The target is a thiol:disulfide interchange protein from Anaeromyxobacter sp. PSR-1 that contains a DsbD N-terminal domain; the sequence here may be just one domain. Its site combines an exposed strand edge with a neighboring hairpin.

Target sequence: MKAGAAGKLVISIVPVAGTHVHPQAPLKITLSATPGLTLSKDKLGHKDAVDPKAEGPRFEVPFTAAQAGAQEARAKVDFFICSDQWCVKQARDVSVPVKVE

Starting binder, 90 residues: DNKRKALLEFQIFLAEVMDDVSNKEGESYIKEEEDDDGTLIVTIYTLSPVSPKVEKLMEKYTKLFKKNNGKFSEKDMKEFKKEVEELKKN

The predicted pose of the binder on its target:
């Protein structure tokens, strides 16, 4: 994408069949980026989910590609996966390369 | 709703105590896509969130919580933590 362009980062969690992300269970997404990307938010929770009735939560985060170069968006996603009988804590680290020209 | 909330809070508590054991066994698949409009899409698929040993232990204490009408004594806590420590040894 080109320097100065607006972009959007979408993060979705898809639980394995028989499980779900419970809307009452803790959820936190911590966002960061290299200096050449300007993220509109640095933290997400349940209130930031686009469709709270979806099978798993979906988040949309606008950003600006502020500087040319090899840039990176990072997310630390902390959540719980629940069945009818149990919950387990999940932590995922995601790094998304963005080439800004 | 109070009973369902209390059960969820208890299940989250068990999950927090067991995090050191269960965290090592989780598998996920992360898919990255780019749409025509410059949208970056990251999808996290959970694949194997819990092992049979962790699942059985969580089910045991969840059933006890329900049987005891939402109560979880200090004795129950000590017994639960002992079983968690045994899982760590294996």
């Amino acid at each position: 994408m080109k320097a100065g362009a607006a972009g959007k980062l979408v993060i979705s969690i898809v639980p394995v069949a028989g499980t779900h992300v419970h809307p009452q269970a803790p959820l936190k997404i911590t966002l960061s980026a290299t200096p050449g990307l300007t993220l509109s938010k640095d933290k997400l929770g349940h209130k930031d989910a686009v469709d709270p009735k979806a099978e798993g939560p979906r988040f949309e985060v606008p950003f600006t590609a502020a500087q040319a170069g090899a840039q990176e968006a990072r997310a630390k996603v902390d959540f719980f996966i629940c069945s009818d009988q149990w919950c387990v804590k999940q932590a995922r680290d995601v790094s998304v390369p963005v080439k800004v020209e | 709703d109070n009973k369902r909330k209390a059960l969820l809070e208890f299940q989250i508590f068990l999950a927090e105590v067991m995090d050191d054991v269960s965290n090592k066994e989780g598998e996920s698949y992360i898919k990255e896509e780019e749409d025509d409009d410059g949208t970056l899409i990251v999808t996290i698929y959970t694949l194997s969130p819990v092992s049979p040993k962790v699942e059985k232990l969580m089910e045991k204490y969840t059933k006890l919580f329900k049987k005891n009408n939402g109560k979880f004594s200090e004795k129950d806590m000590k017994e639960f933590k002992k079983e968690v420590e045994e899982l760590k040894k294996n």

The binder's second strand pairs with target K8 to V16, while its helices meet the hairpin around target F80 to K89. All structures and changes in binding here are computed, and none is measured in a lab. Each step swaps binder residues in the reference, the best design so far.

Problem. What does L40->I do in the binder's second strand?

Solution. The swap is predicted to be tolerated, and the reference stays. Isoleucine keeps the backbone hydrogen bonds to target K8 and V10, rests against F63, V96 and V98 as leucine does, and adds L9. Either shape seems to suit this hydrophobic patch.

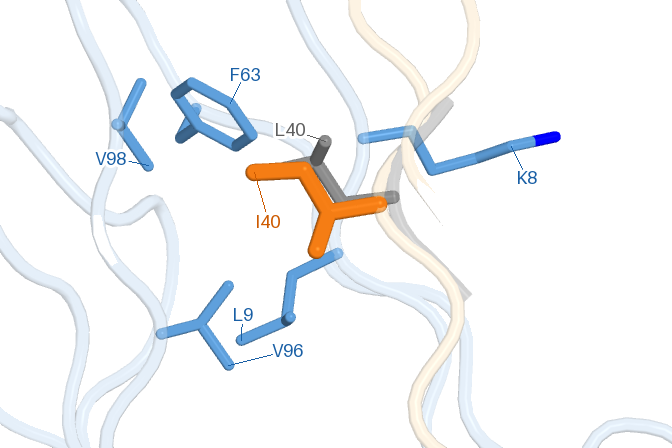
L40->I near target K8, L9, F63, V96 and V98, with the old side chain gray, the new one orange and target residues blue. These views use one predicted model apiece and draw its polar contacts as dashes; the discussion ignores those that don't recur across predictions.

Problem. How does S28->V fare in the first strand?

Solution. Computed binding holds about level, so serine remains. Valine still touches target R92 but cannot form serine's hydrogen bond, and binder I44 loses contact with R92. That bond appears dispensable.

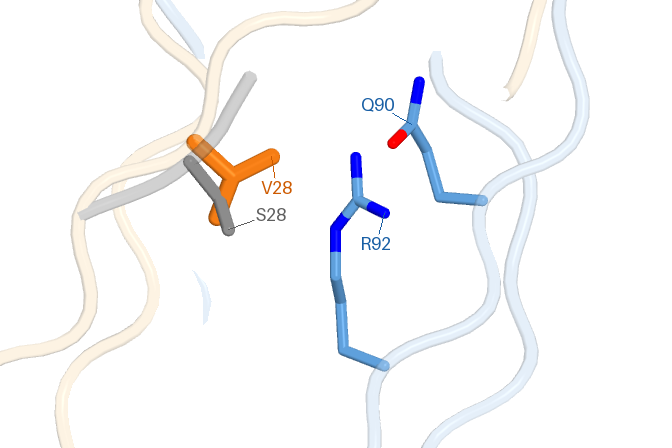
S28->V beside target Q90 and R92.

Problem. What follows from combining E16->V in the first helix, V42->E and Y45->R in the second strand, and V50->Y in a loop?

Solution. This variant comes out far behind in the prediction and is dropped. Binder V16 loses the salt bridge to target K89, E42 puts a charge against hydrophobic V94 and V96, and R45 only grazes V14. Y50 adds a hydrogen bond to the backbone of target C87, while binder E55 loses its bond to target W86. The misplaced charge and bulky ring are plausible causes, but neither is isolated.

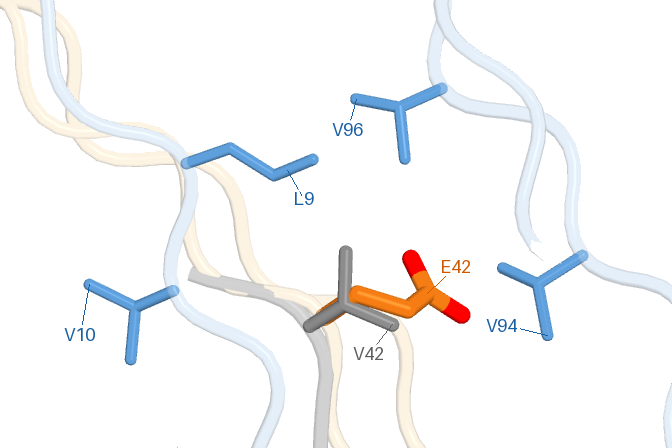
V42->E among target L9, V10, V94 and V96.

Problem. What is the effect of A15->I in the first helix?

Solution. Computed binding goes down, and alanine stays. Alanine nestles against target F80, C87 and V88, whereas isoleucine retains only V88. Along the helix, binder L8 and I12 shed contacts and E16 loses its salt bridge, suggesting that the larger side chain pushes the helix out of place.

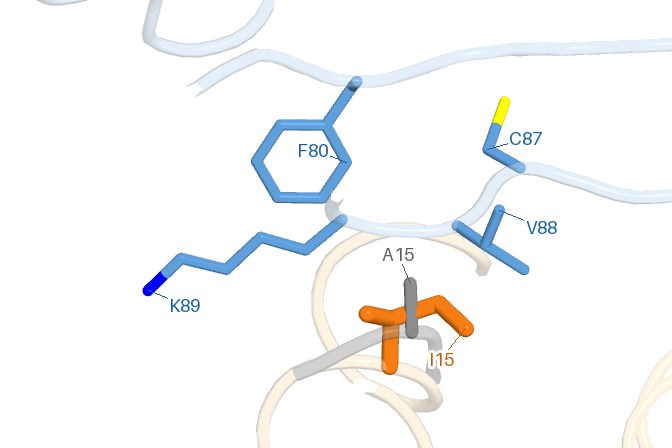
A15->I with target F80, C87, V88 and K89.

Problem. How does the loop swap G26->W compare?

Solution. It is expected to give a weaker binder and is set aside. Glycine only brushes target R92, while tryptophan reaches V88 and Q90. However, binder D19 loses its salt bridge to target K89, and binder P49 leaves target V16 and I81. The large, rigid ring may fit only by displacing its neighbors.

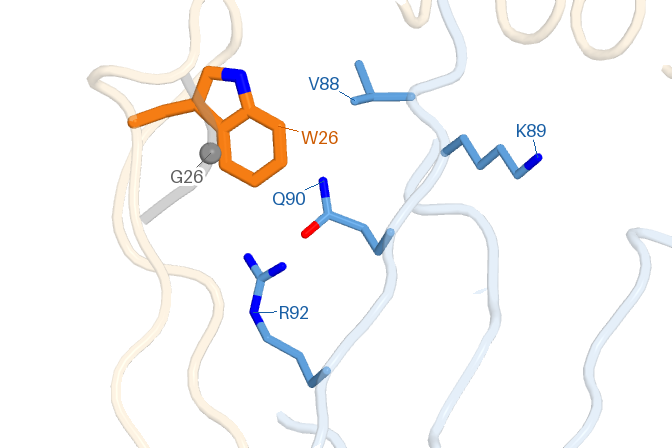
G26->W near target V88, K89, Q90 and R92.

Problem. What about E27->Y in the same loop?

Solution. The prediction hardly moves, and the reference stands. Both side chains merely skim target R92, so their chemistry probably matters little.

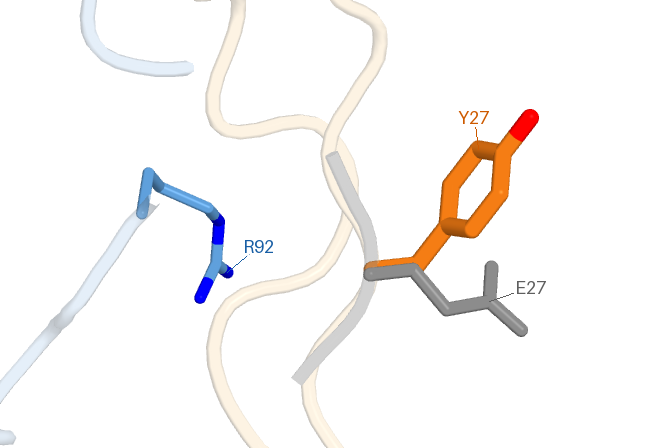
E27->Y next to target R92.

Problem. What happens with Q11->F in the first helix?

Solution. Phenylalanine is predicted to be tolerated, but is not adopted. Glutamine touches target C87 and hydrogen-bonds to the backbone of Q85. The ring gives up that bond and spreads across target D84 to C87, apparently an even trade.

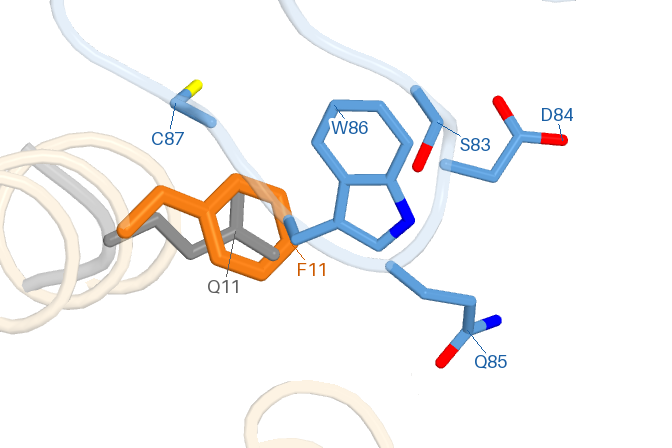
Q11->F against target S83 to C87.

Problem. And with Q11->K?

Solution. Lysine comes out ahead in the prediction, making this the new reference. Its chain lies along target Q85, W86 and C87, and it hydrogen-bonds to the backbone of S83 and D84. It likely succeeds by combining broad contact with an amino group suited to the carbonyl oxygens at the hairpin's turn.

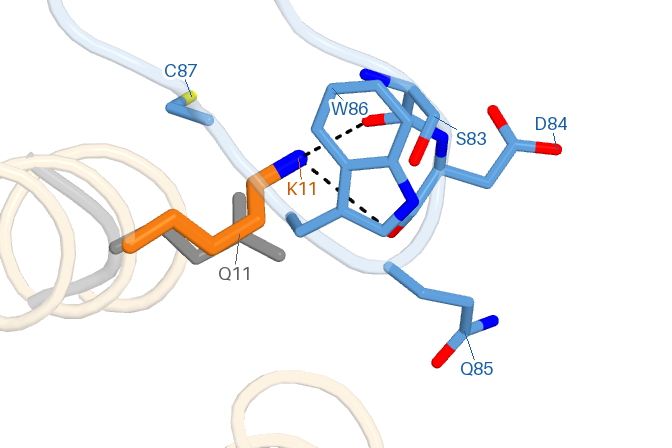
Q11->K against target S83 to C87.

Problem. How do T46->I in the second strand and M58->L in the third helix perform together?

Solution. Computed binding goes up, and both are carried forward. Binder I46 loses threonine's extra hydrogen bond to target V16, but keeps the backbone pairing with V14 and V16 and offers F79 and I81 a more hydrophobic partner. Binder L58 keeps methionine's contact with target W86 while losing V88. Better hydrophobic matching could explain the gain, though neither swap is tested alone.

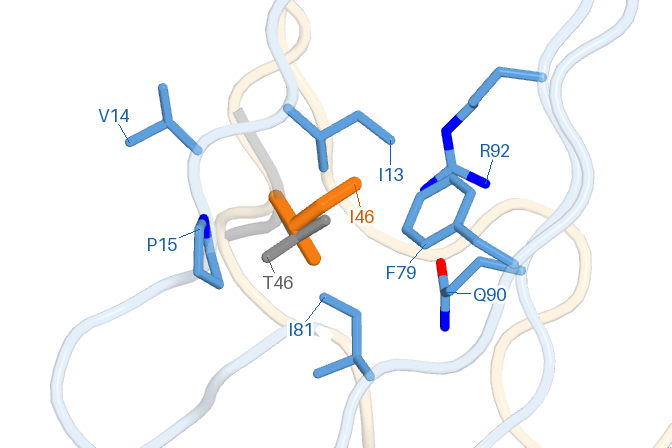
T46->I near target V14, F79 and I81.

Problem. What comes of pairing K11->S with E55->V in the third helix?

Solution. The pair is predicted to be severely damaging and is discarded. Serine bonds to the backbone of target C87 but loses lysine's bonds to S83 and D84. Valine loses glutamate's hydrogen bond to target W86 and scarcely reaches the ring. Either shortened side chain could loosen the hold on the hairpin.

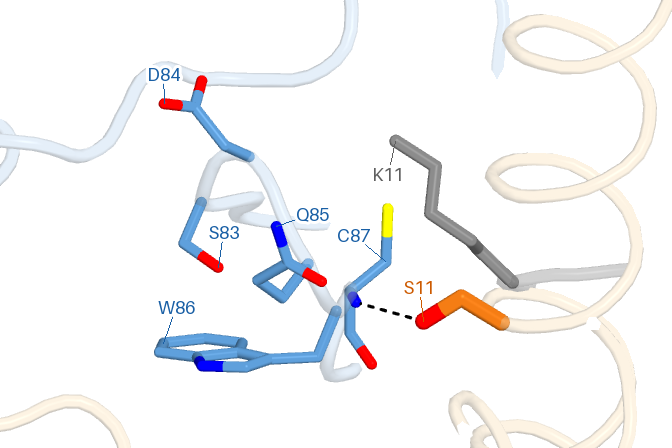
K11->S beside target S83 to C87.

Problem. What does V50->F do on its own?

Solution. It is expected to make a much weaker binder, so valine stays. Both residues touch target W86 and V88, but now binder L8 leaves target H22 and Q24, and binder K11 loses its bond to target S83. Despite added contacts along the second strand, the ring seems to unseat the first helix. Crowding would also fit the earlier tyrosine variant.

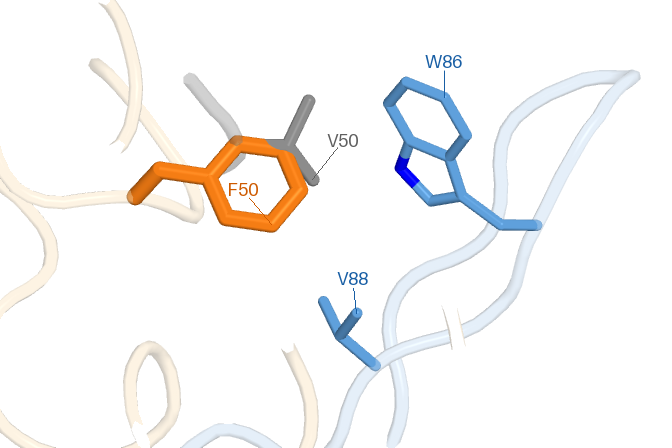
V50->F with target W86 and V88.

Problem. Does E59->M in the third helix change the picture?

Solution. Predicted binding is about the same, and so the reference is retained. Methionine leans on target Q85 just as glutamate does, suggesting that this contact needs no charge.

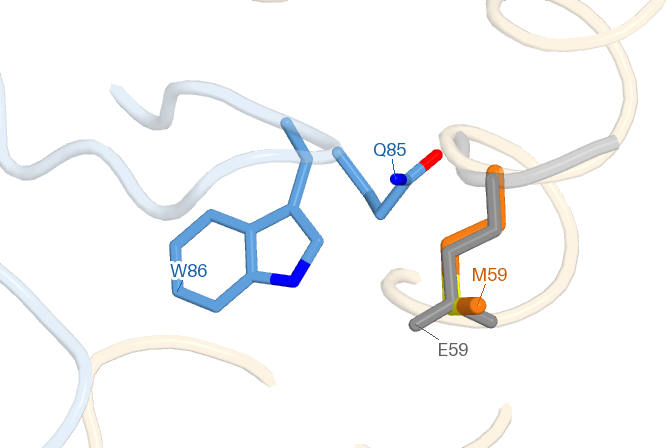
E59->M near target Q85 and W86.

Problem. How does K11->S fare alongside D19->V in the second helix and the strand swaps E32->Y and T43->N?

Solution. Computed binding falls sharply, and none is kept. Binder S11 touches only target C87, and binder V19 forfeits the salt bridge to target K89. Binder Y32 settles onto target V94 to V96 and bonds to the S95 backbone, while binder N43 stays peripheral. Losing lysine is a suspect in both serine variants, but each includes other swaps.

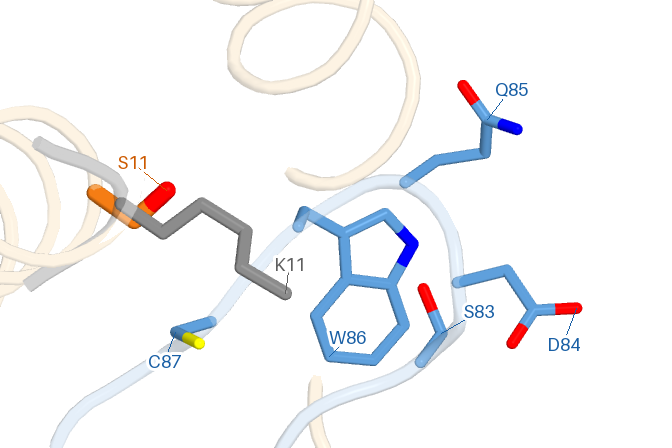
K11->S beside target S83 to C87.

Problem. What results from E34->K in the first strand, P49->K and V50->P in a loop, and K53->R in the third helix?

Solution. The set is predicted to be advantageous and becomes the reference. Binder K34 gains a hydrogen bond to the backbone of target P97. Binder K49 trades target V16 and I81 for T19 while keeping W86, and compact P50 preserves valine's contacts with target W86 and V88. Binder R53, like the lysine before it, makes no steady contact. No single swap can be credited, and the gain comes despite binder D19 losing its salt bridge to target K89.

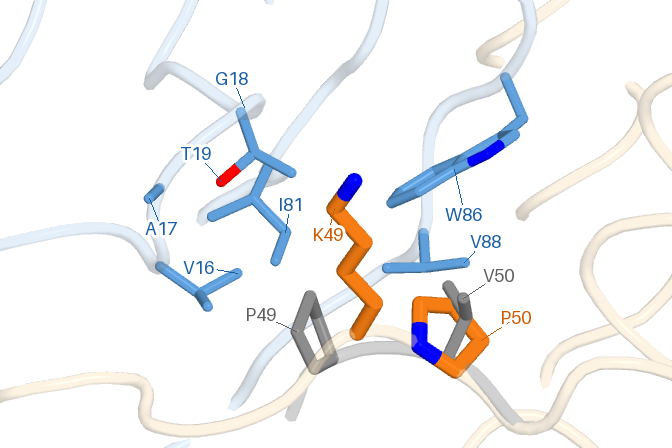
P49->K and V50->P near target V16, T19, I81, W86 and V88.

Problem. What does G26->L do in this reference?

Solution. Leucine is expected to give a stronger binder and is kept. Glycine here has a backbone hydrogen bond to target R92. Leucine retains it, adds one to Q90, and nests against I81, V88 and Q90. Nearby, binder K24 bonds to target Q90, and binder E25 and I30 meet target R92. Leucine probably fills a space too tight for tryptophan, although that swap was made in an earlier reference.

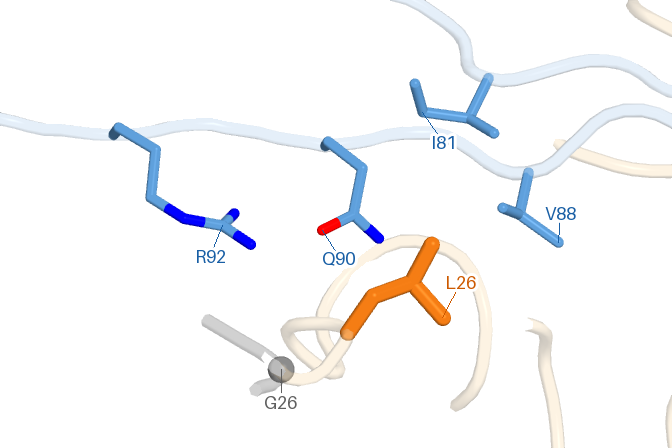
G26->L among target I81, V88, Q90 and R92.

Problem. What is the result of the helix swaps A15->E and E55->D with the loop swaps L47->W and K49->V?

Solution. The variant lands far behind in the prediction and is rejected. The binder cannot be placed reliably, so its new contacts are unknown. In the reference, binder A15 fits against target F80, C87 and V88, binder K49 and E55 hold target W86, and binder L47 grazes target V16. A larger, charged residue at 15 is a plausible problem, but the cause is unresolved.

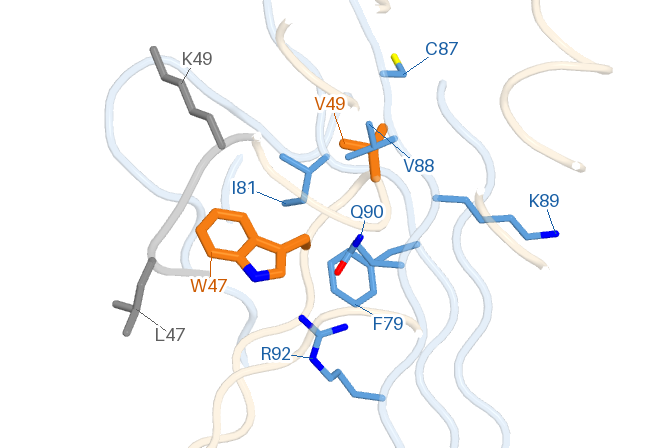
K49->V and L47->W, laid onto the earlier design's pose, with target F79, I81 and C87 to R92.

The best design overall carries Q11->K, G26->L, E34->K, T46->I, P49->K, V50->P, K53->R and M58->L. It comes out far ahead of the start in the prediction, with a confidently modelled interface.

Final sequence: DNKRKALLEFKIFLAEVMDDVSNKELESYIKEEKDDDGTLIVTIYILSKPSPRVEKLLEKYTKLFKKNNGKFSEKDMKEFKKEVEELKKN

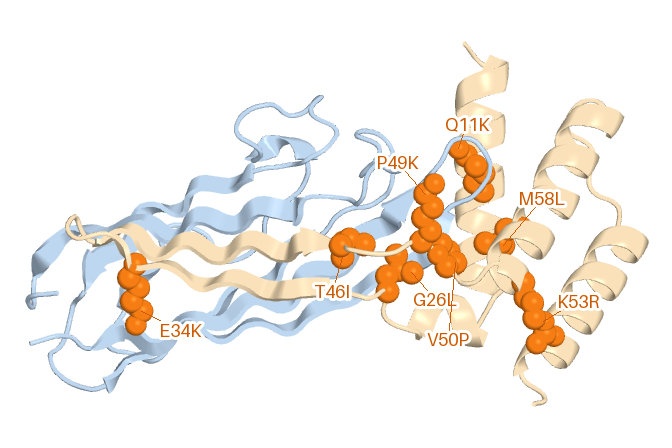
The final complex, with the target pale blue, the binder pale orange and side chains that differ from the start as orange spheres.

For this target, the predictions favor a binder strand paired with target K8 to V16, with hydrophobic side chains at binder 40, 42, 44 and 46 facing target F63, V77, F79, I81 and V94 to V98. Around the hairpin, they favor lysine at binder 11 to reach the backbone of target S83 and D84, small alanine at 15 against target F80 and C87, and leucine at 26 against target I81 and V88. Target W86 is surrounded by binder K49, a compact residue at 50, E55 and L58, though their separate contributions are uncertain.

Binder 27, 28 and 59 appear forgiving. The predictions argue against isoleucine at 15, tryptophan at 26 and aromatic rings at 50. Less certainly, since the evidence comes from combined swaps, they also disfavor a charge at 15 or 42 and shorter side chains at 11 and 55.